Scientist: The target is Cmr5, a CRISPR type III-B/RAMP module-associated protein from Chloroflexota, or possibly one domain of it: MSTRQTQEQERAAQAWKDVRDDVKGKKEFASEYKALAASAPADIQTNGLGQTLAFWLSKGKGEHKTLYRHLSTWVVQKMGQGDDLLRWITQTDSTRYRQATVESLAFLGWLKRFAQAEL

The starting design is a 94-residue minibinder: NYFKLLKELQSKVGKIVKDSKDAKEAIKKIKKLFEDFIKEYEDELDDDELKFLKKFTSPSFEKVFKKQYDEAKELAEKGTDDAGLFLVVVVVNN

In silico complex, binder last:
């Protein structure tokens, strides 16, 4: 077995850094990010990854942009191509779309946990 | 409510791209669609939502869409929802 971190440990470390560095201490913004992160997994499960991402981009508020950036940066670096999650998934096949959805939910689980604990 | 309305708009945009003969026809129909939607729903939308939707009626949209028309058309032929989602990315990044 490798001495490297497990995938869950990597997700948690980045999610903690994202919440700590970009959200914590920002009063109303932190509260709005927390609420958005709490609803994000259900929104994806109900409406799909692509529609949820488009919704966040269309709102354009700071918390939507920040959550989009946290998720997009992580998933694209982990398994995607280019520099933007929504662009990539509109051009990929159904297998990679499903994998991106699973990874998004796994990472969002950590963002939600840290937002609840720290915000 | 806005989530559902946005989804319906994206589906209609994809169909316009699929059915239009060229970029000029698609641009005209998309601008009309968004103008009519804004007029109908503006009292139910917040400032950020209106700002986003108005991007589709702007001169800058015409310029960006012309550059992206071939890709949008290809996506619309595969699935109209993908074309709508793609154009959200295009508009937001400009």
């Amino acid at each position: 077995m490798s001495t490297r971190q497990t995938q869950e440990q990597e997700r948690a470390a980045q999610a903690w850094k994202d919440v700590r560095d970009d959200v914590k201490g920002k009063k109303e913004f932190a509260s709005e990010y927390k609420a958005l992160a709490a609803s994000a997994p259900a929104d994806i499960q109900t409406n799909g990854l692509g529609q949820t991402l488009a919704f966040w981009l269309s709102k354009g508020k700071g918390e939507h942009k920040t959550l989009y950036r946290h998720l997009s940066t992580w998933v694209v670096q982990k398994m995607g191509q280019g520099d933007d999650l929504l662009r990539w998934i509109t051009q990929t096949d159904s297998t990679r779309y499903r994998q991106a959805t699973v990874e998004s939910l796994a990472f969002l689980g950590w963002l939600k946990r840290f937002a609840q604990a720290e915000l | 409510n806005y989530f559902k309305l946005l989804k319906e708009l994206q589906s209609k945009v994809g169909k316009i791209v699929k059915d239009s003969k060229d970029a000029k026809e698609a641009i005209k129909k998309i601008k009309k669609l968004f103008e009519d939607f804004i007029k109908e729903y503006e009292d139910e939308l917040d400032d950020d939502e209106l700002k986003f939707l108005k991007k589709f009626t702007s001169p800058s949209f015409e310029k960006v869409f012309k550059k992206q028309y071939d890709e949008a058309k290809e996506l619309a032929e595969k699935g109209t929802d993908d074309a709508g989602l793609f154009l959200v990315v295009v508009v937001v990044n400009n």

How does it sit?

Colleague: Every structure and binding outcome here is computed, not measured. The binder's first helix lays Tyr2, Phe3 and Leu6 against target Phe55. Its Asp46 and Glu49 form salt bridges with target Lys59, while its fifth helix sets Leu85, Val88, Val89 and Val92 on a patch including target Ala54, Leu57 and Leu86.

Scientist: Does mutating the binder's Leu85 to Tyr make it stickier in the prediction?

Colleague: Yes, stickier. Tyrosine keeps leucine's packing on target Gly50, Gln51 and Leu86, gives up Thr90, and hydrogen-bonds to the Gln51 backbone. That bond may help, though contacts shift elsewhere too. This becomes the working design.

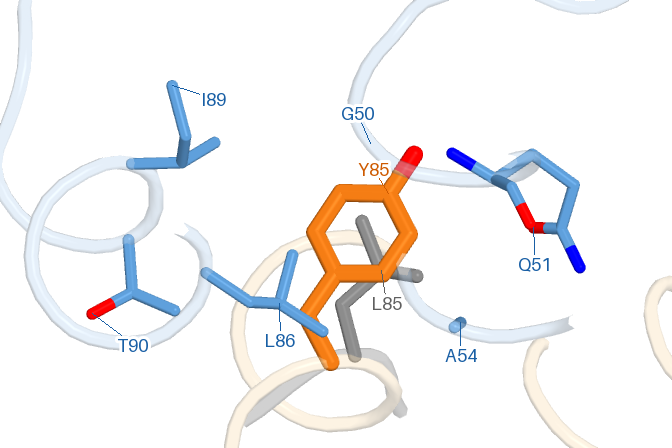
Leu85 to Tyr near target Gly50, Gln51 and Leu86, with the old side chain gray, the new one orange and target residues blue. In every panel, a dashed line is a polar contact in that particular model; some don't hold up in repeat predictions, and the text doesn't count them.

Scientist: What do Tyr2 to Met, Phe3 to Gln and Val89 to Phe do to the interaction?

Colleague: They are predicted to loosen it greatly. Met2 loses tyrosine's hold on target Phe55, Ser58 and Lys59, and Gln3 retains only Phe55. Phe89 moves from target Leu86 to Asp84 and Arg87. Losing both first-helix rings probably hurts, but no mutation is isolated.

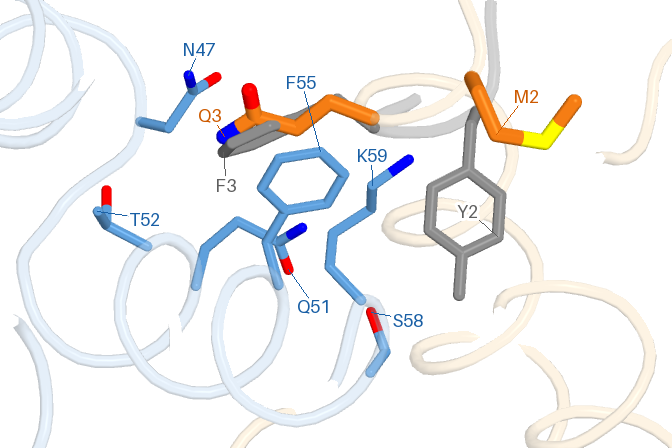
Phe3 to Gln and Tyr2 to Met near target Gln51, Phe55 and Ser58.

Scientist: Is Phe3 to Met alone beneficial, detrimental or neutral?

Colleague: Neutral, as modelled. Methionine lets go of target Gln51 and Thr52 but still packs on Asn47 and Phe55, so a flexible hydrophobic chain seems an adequate substitute. The working design keeps Phe3.

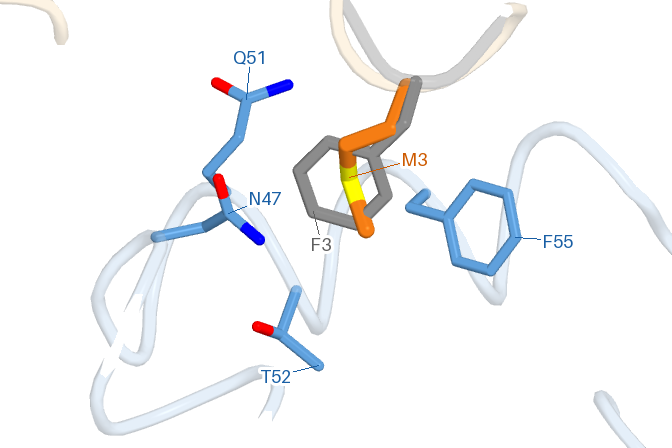
Phe3 to Met near target Asn47 and Phe55.

Scientist: Do Gln10 to Ile, Asp82 to Phe and Tyr85 to Leu give a stickier prediction?

Colleague: Yes, stickier. In the fifth helix, Phe82 packs on target Tyr97 as well as the Thr90 that aspartate reached. Ile10 only grazes target Ala54, and both it and the restored Leu85 give up hydrogen bonds to target Gln51. Replacing a charge with a ring may improve burial, but the credit belongs to the set. All three enter the working design.

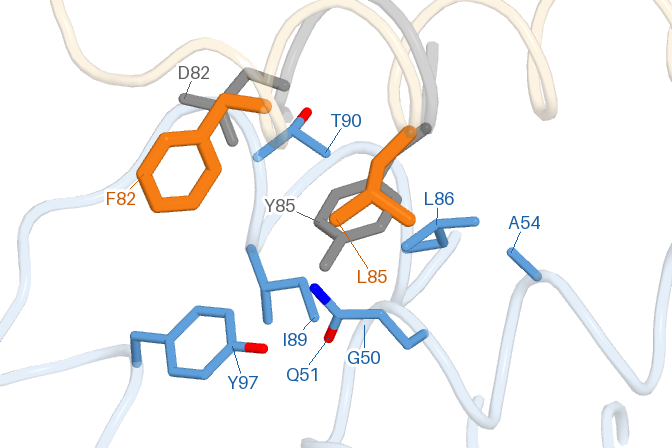
Tyr85 to Leu and Asp82 to Phe near target Leu86, Thr90 and Tyr97.

Scientist: What does Asp36 to Glu do to the interaction?

Colleague: Nothing notable; it is predicted to hold. This second-helix position keeps its charge and has no steady target contact either way.

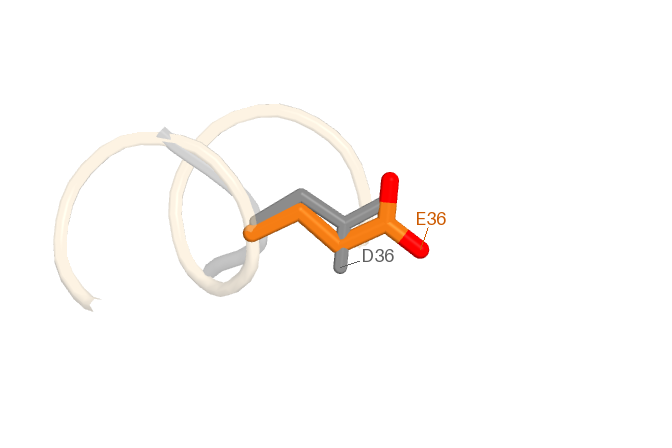
Asp36 to Glu, with no target residue close enough to draw.

Scientist: Which label fits Lys78 to Arg?

Colleague: Neutral, by prediction. From the fourth helix, lysine hydrogen-bonds to the backbone of target Thr90 and Thr92, and arginine to that of Gln91 and Thr92. Either long, positive donor apparently suits these backbone oxygens. Lysine stays.

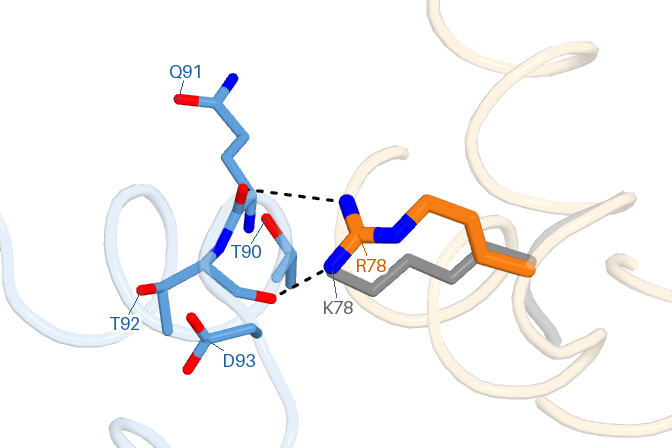
Lys78 to Arg near target Thr90, Gln91 and Thr92.

Scientist: Is Leu6 to Glu expected to make the binder stickier?

Colleague: No, less sticky. Leucine packs on target Phe55, whereas glutamate hydrogen-bonds to Ser58, and the binder's Tyr2 loses target Ser58 and Lys59. A charge seems to suit the aromatic surface poorly and to unsettle its neighbour.

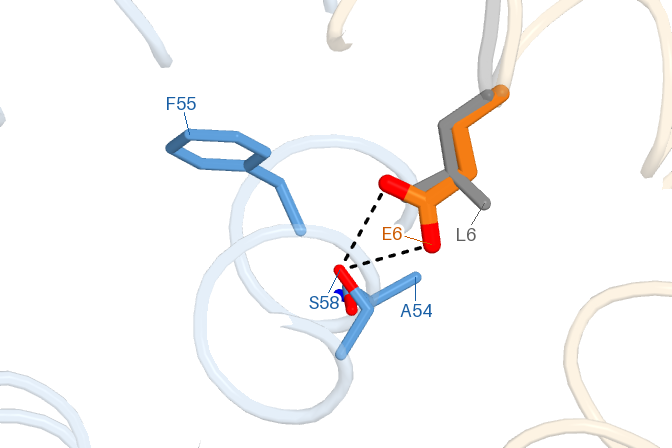
Leu6 to Glu near target Phe55 and Ser58.

Scientist: What happens with Glu40 to Lys, Glu77 to Lys and Lys78 to Arg?

Colleague: The modelled interaction holds. Neither charge reversal, in the second and fourth helices, involves a steady target contact, and Arg78 still bonds to the backbone of target Thr92. None is kept.

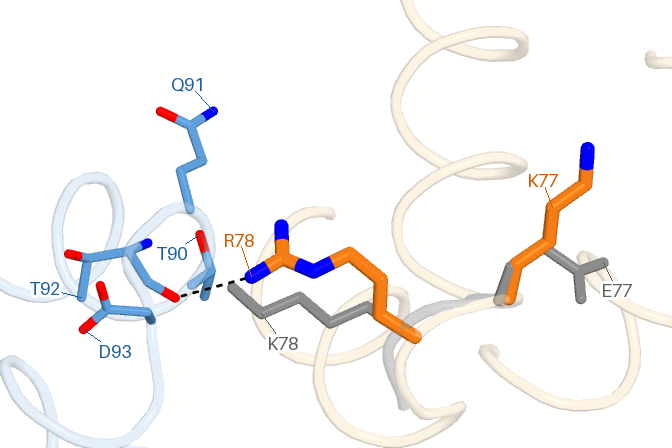
Lys78 to Arg and Glu77 to Lys, with target Thr90 through Asp93.

Scientist: How would you label Asp48 to Glu, Leu75 to Asn and Lys78 to Leu?

Colleague: Strongly detrimental, in the prediction. Positions 48 and 75, in the third and fourth helices, only brush the target before and after. Leu78 rests on target Asp93, and its hydrocarbon side chain cannot make lysine's backbone bonds. That loss is a plausible cause, though untested alone.

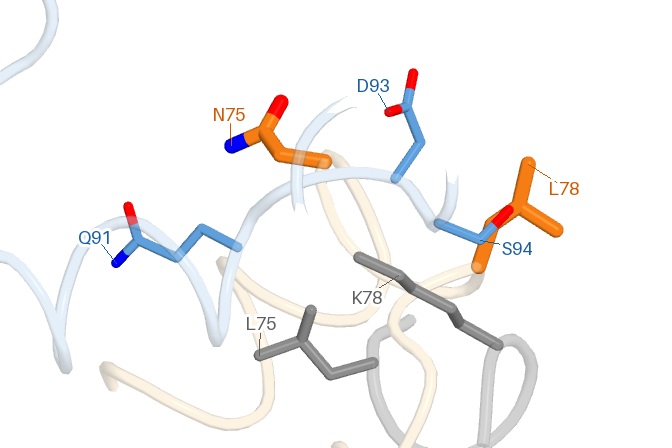
Lys78 to Leu and Leu75 to Asn near target Gln91 and Asp93, with the old binder laid onto the new pose.

Scientist: Do Asp46 to Gly, Phe52 to His and Leu85 to Met improve predicted stickiness?

Colleague: No, it drops sharply. The variant has no reliable docked arrangement, so its contacts are unknown. In the working design, Asp46 reaches from a loop to target Lys59 and Lys61, Phe52 in the third helix packs on target Ser58, and Leu85 covers target Gly50 and Leu86. Glycine cannot form those salt bridges, but any of the mutations could contribute.

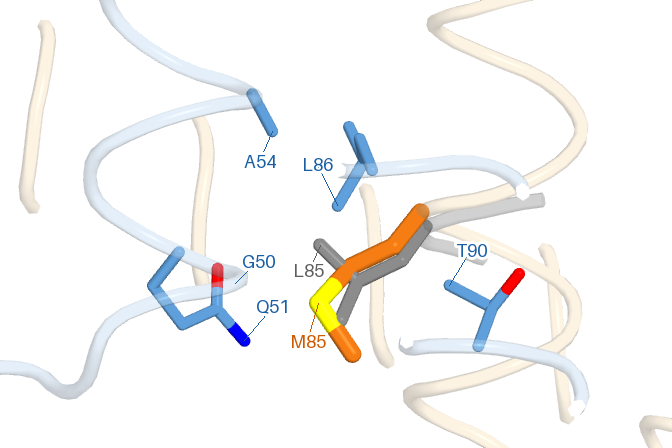
Leu85 to Met near target Gly50 and Leu86.

Scientist: What do Lys7 to Tyr, Phe52 to Leu and Glu71 to Leu do?

Colleague: They greatly loosen the computed interaction, again leaving the placement uncertain. The original Lys7 hydrogen-bonds to target Asn47, and Glu71, in the fourth helix, to target Gln91. This variant and the previous one both replace Phe52, which makes that position a suspect without proving it responsible.

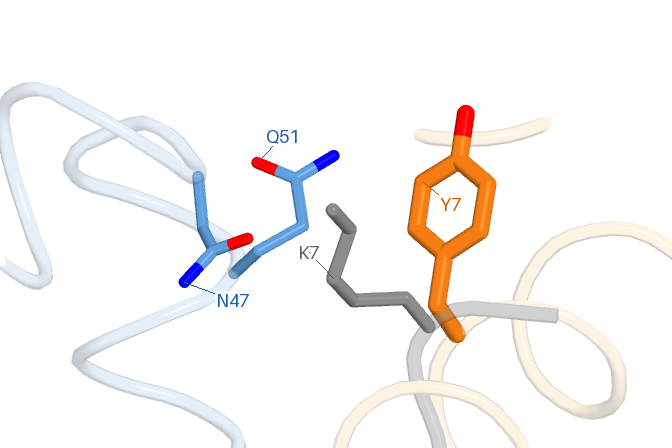
Lys7 to Tyr near target Asn47 and Gln51.

Scientist: What is the label for Lys7 to Leu, Phe82 to Ile and Val88 to Thr?

Colleague: Detrimental, as predicted. Leu7 still packs on target Asn47 and Gln51 but makes no hydrogen bond. Ile82 loses target Tyr97, and Thr88 loses target Leu57. A hydroxyl may fit that hydrophobic patch badly, though the effects cannot be separated.

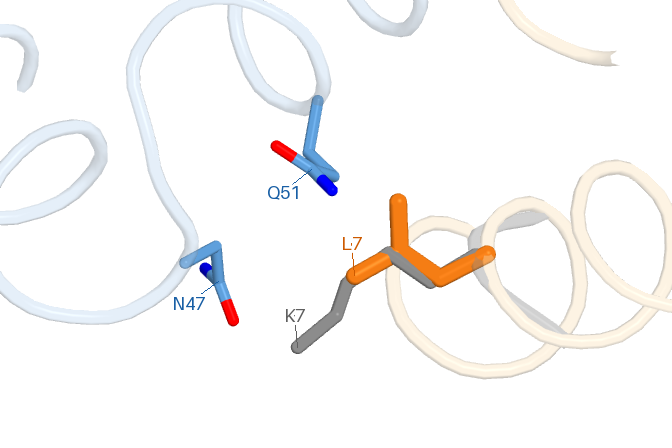
Lys7 to Leu near target Asn47 and Gln51.

Scientist: Does Phe37 to Leu make the modelled binder stickier?

Colleague: No, about equally sticky. Neither side chain steadily touches the target from the second helix. Binder Asp48 gains a salt bridge to target Lys61, with no evident payoff.

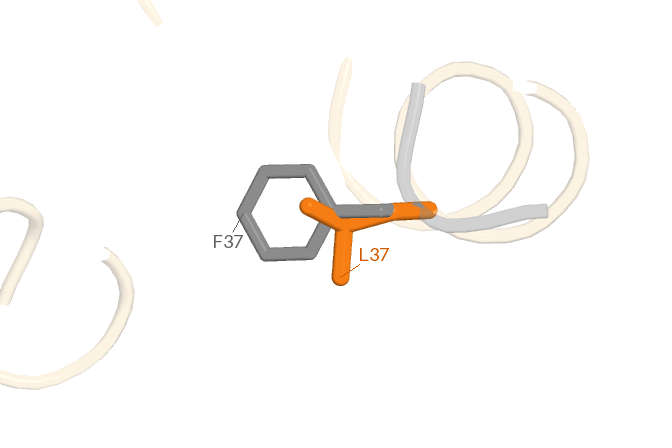
Phe37 to Leu, with no target residue near enough to show.

Scientist: How do Asp46 to Phe, Asp48 to Glu and Leu75 to Trp affect the interaction?

Colleague: It is expected to become much looser. Phe46 gives up the salt bridges to target Lys59 and Lys61, and Glu48 makes only glancing contact. Trp75 packs on target Thr90 and Gln91, but the binder's Lys78 loses its backbone bonds, perhaps through crowding. The added packing apparently cannot repay the polar losses.

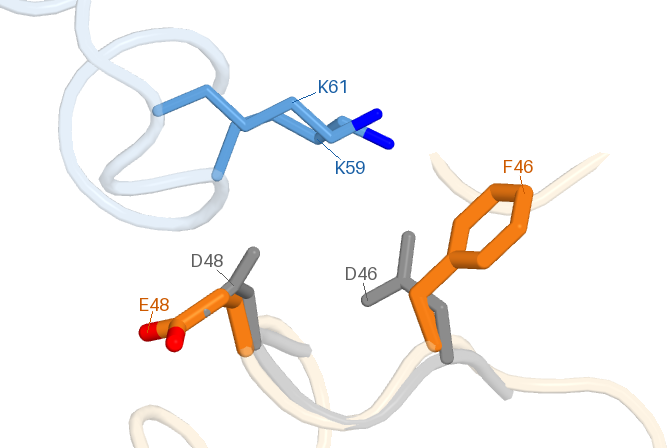
Asp48 to Glu and Asp46 to Phe near target Lys59 and Lys61.

Scientist: Is Phe86 to His beneficial, detrimental or neutral?

Colleague: The prediction is neutral. Both rings only skim target Arg87, Thr90 and Gln91 from the fifth helix, so polarity seems to matter little here.

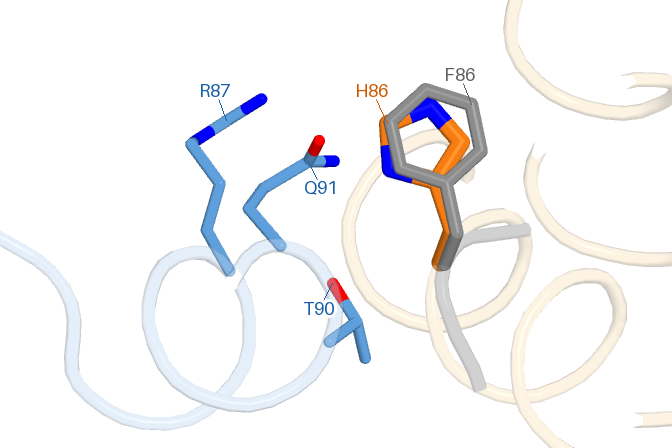
Phe86 to His near target Arg87, Thr90 and Gln91.

Scientist: Does Phe82 to Gln raise predicted stickiness?

Colleague: No, it stays about equal. Glutamine trades packing on target Thr90 and Tyr97 for a hydrogen bond to the Thr90 backbone. Binder Lys78 loses its backbone bonds and Val88 loses target Leu57, so the new bond may compensate. The ring appears dispensable, though the working design retains it.

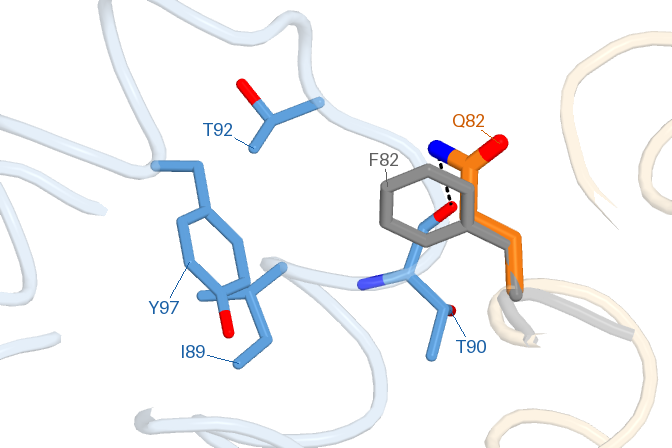
Phe82 to Gln near target Thr90 and Tyr97.

Scientist: What does Lys7 to Pro do?

Colleague: Nothing notable; the computed interaction holds. Proline packs on target Gln51 but loses Asn47, suggesting that lysine's hydrogen bond is optional. Proline often disrupts helices, and the contacts don't explain its tolerance here. Lys7 stays.

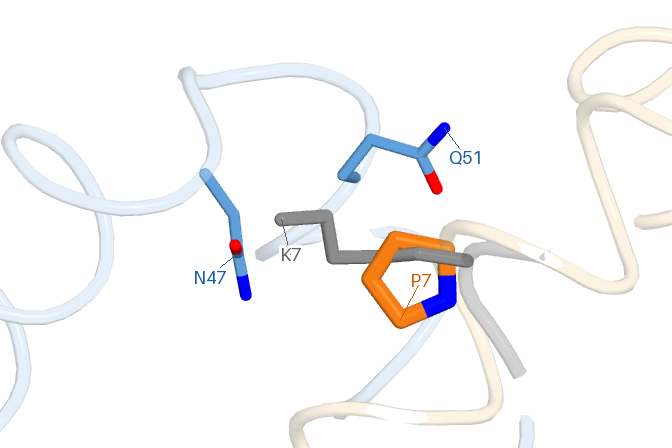
Lys7 to Pro near target Asn47 and Gln51.

Scientist: Which label goes with Phe3 to Met, Gln68 to Leu and Val88 to Ile?

Colleague: Detrimental, in the model. Met3 loses target Gln51 and Thr52, position 68 in the fourth helix has no steady contact either way, and Ile88 keeps target Ala54 but loses Leu57. Met3 was tolerated alone in an earlier working design, so a poor fit at 88 is plausible but unproven.

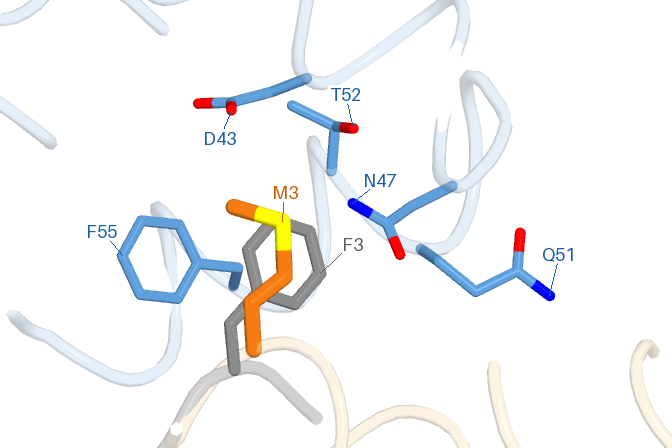
Phe3 to Met near target Asp43, Asn47 and Phe55.

Scientist: Which design comes out best overall?

Colleague: The working design carrying Gln10 to Ile and Asp82 to Phe, with Leu85 restored. It has a confidently modelled interface and is predicted to bind far better than the start: NYFKLLKELISKVGKIVKDSKDAKEAIKKIKKLFEDFIKEYEDELDDDELKFLKKFTSPSFEKVFKKQYDEAKELAEKGTDFAGLFLVVVVVNN

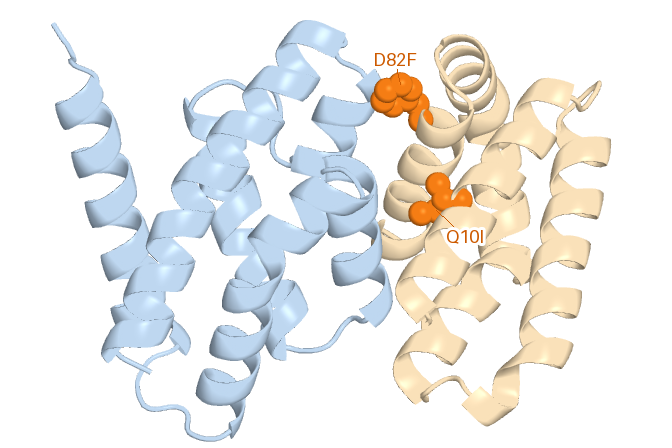
The whole final complex, with the target pale blue, the binder pale orange and side chains that differ from the start as orange spheres.

Scientist: So what does this target want from a binder?

Colleague: The predictions favor hydrophobic cover for target Phe55, from binder Tyr2, Leu6 and Phe or Met at 3. They favor leucine or tyrosine at 85 over target Gly50 and Leu86, and compact valines at 88, 89 and 92 on the patch around target Leu57 and Leu86. Acidic side chains at 46 and 49 complement target Lys59, with 46 also reaching Lys61. The backbone around target Thr90 suits Lys or Arg at 78, alongside Phe or Gln at 82.

The clearest thing to avoid is an acidic residue at 6. On the weaker evidence of combined mutations, the predictions also argue against removing both first-helix rings, taking away the charge at 46, putting leucine at 78, or replacing Phe52 or Val88.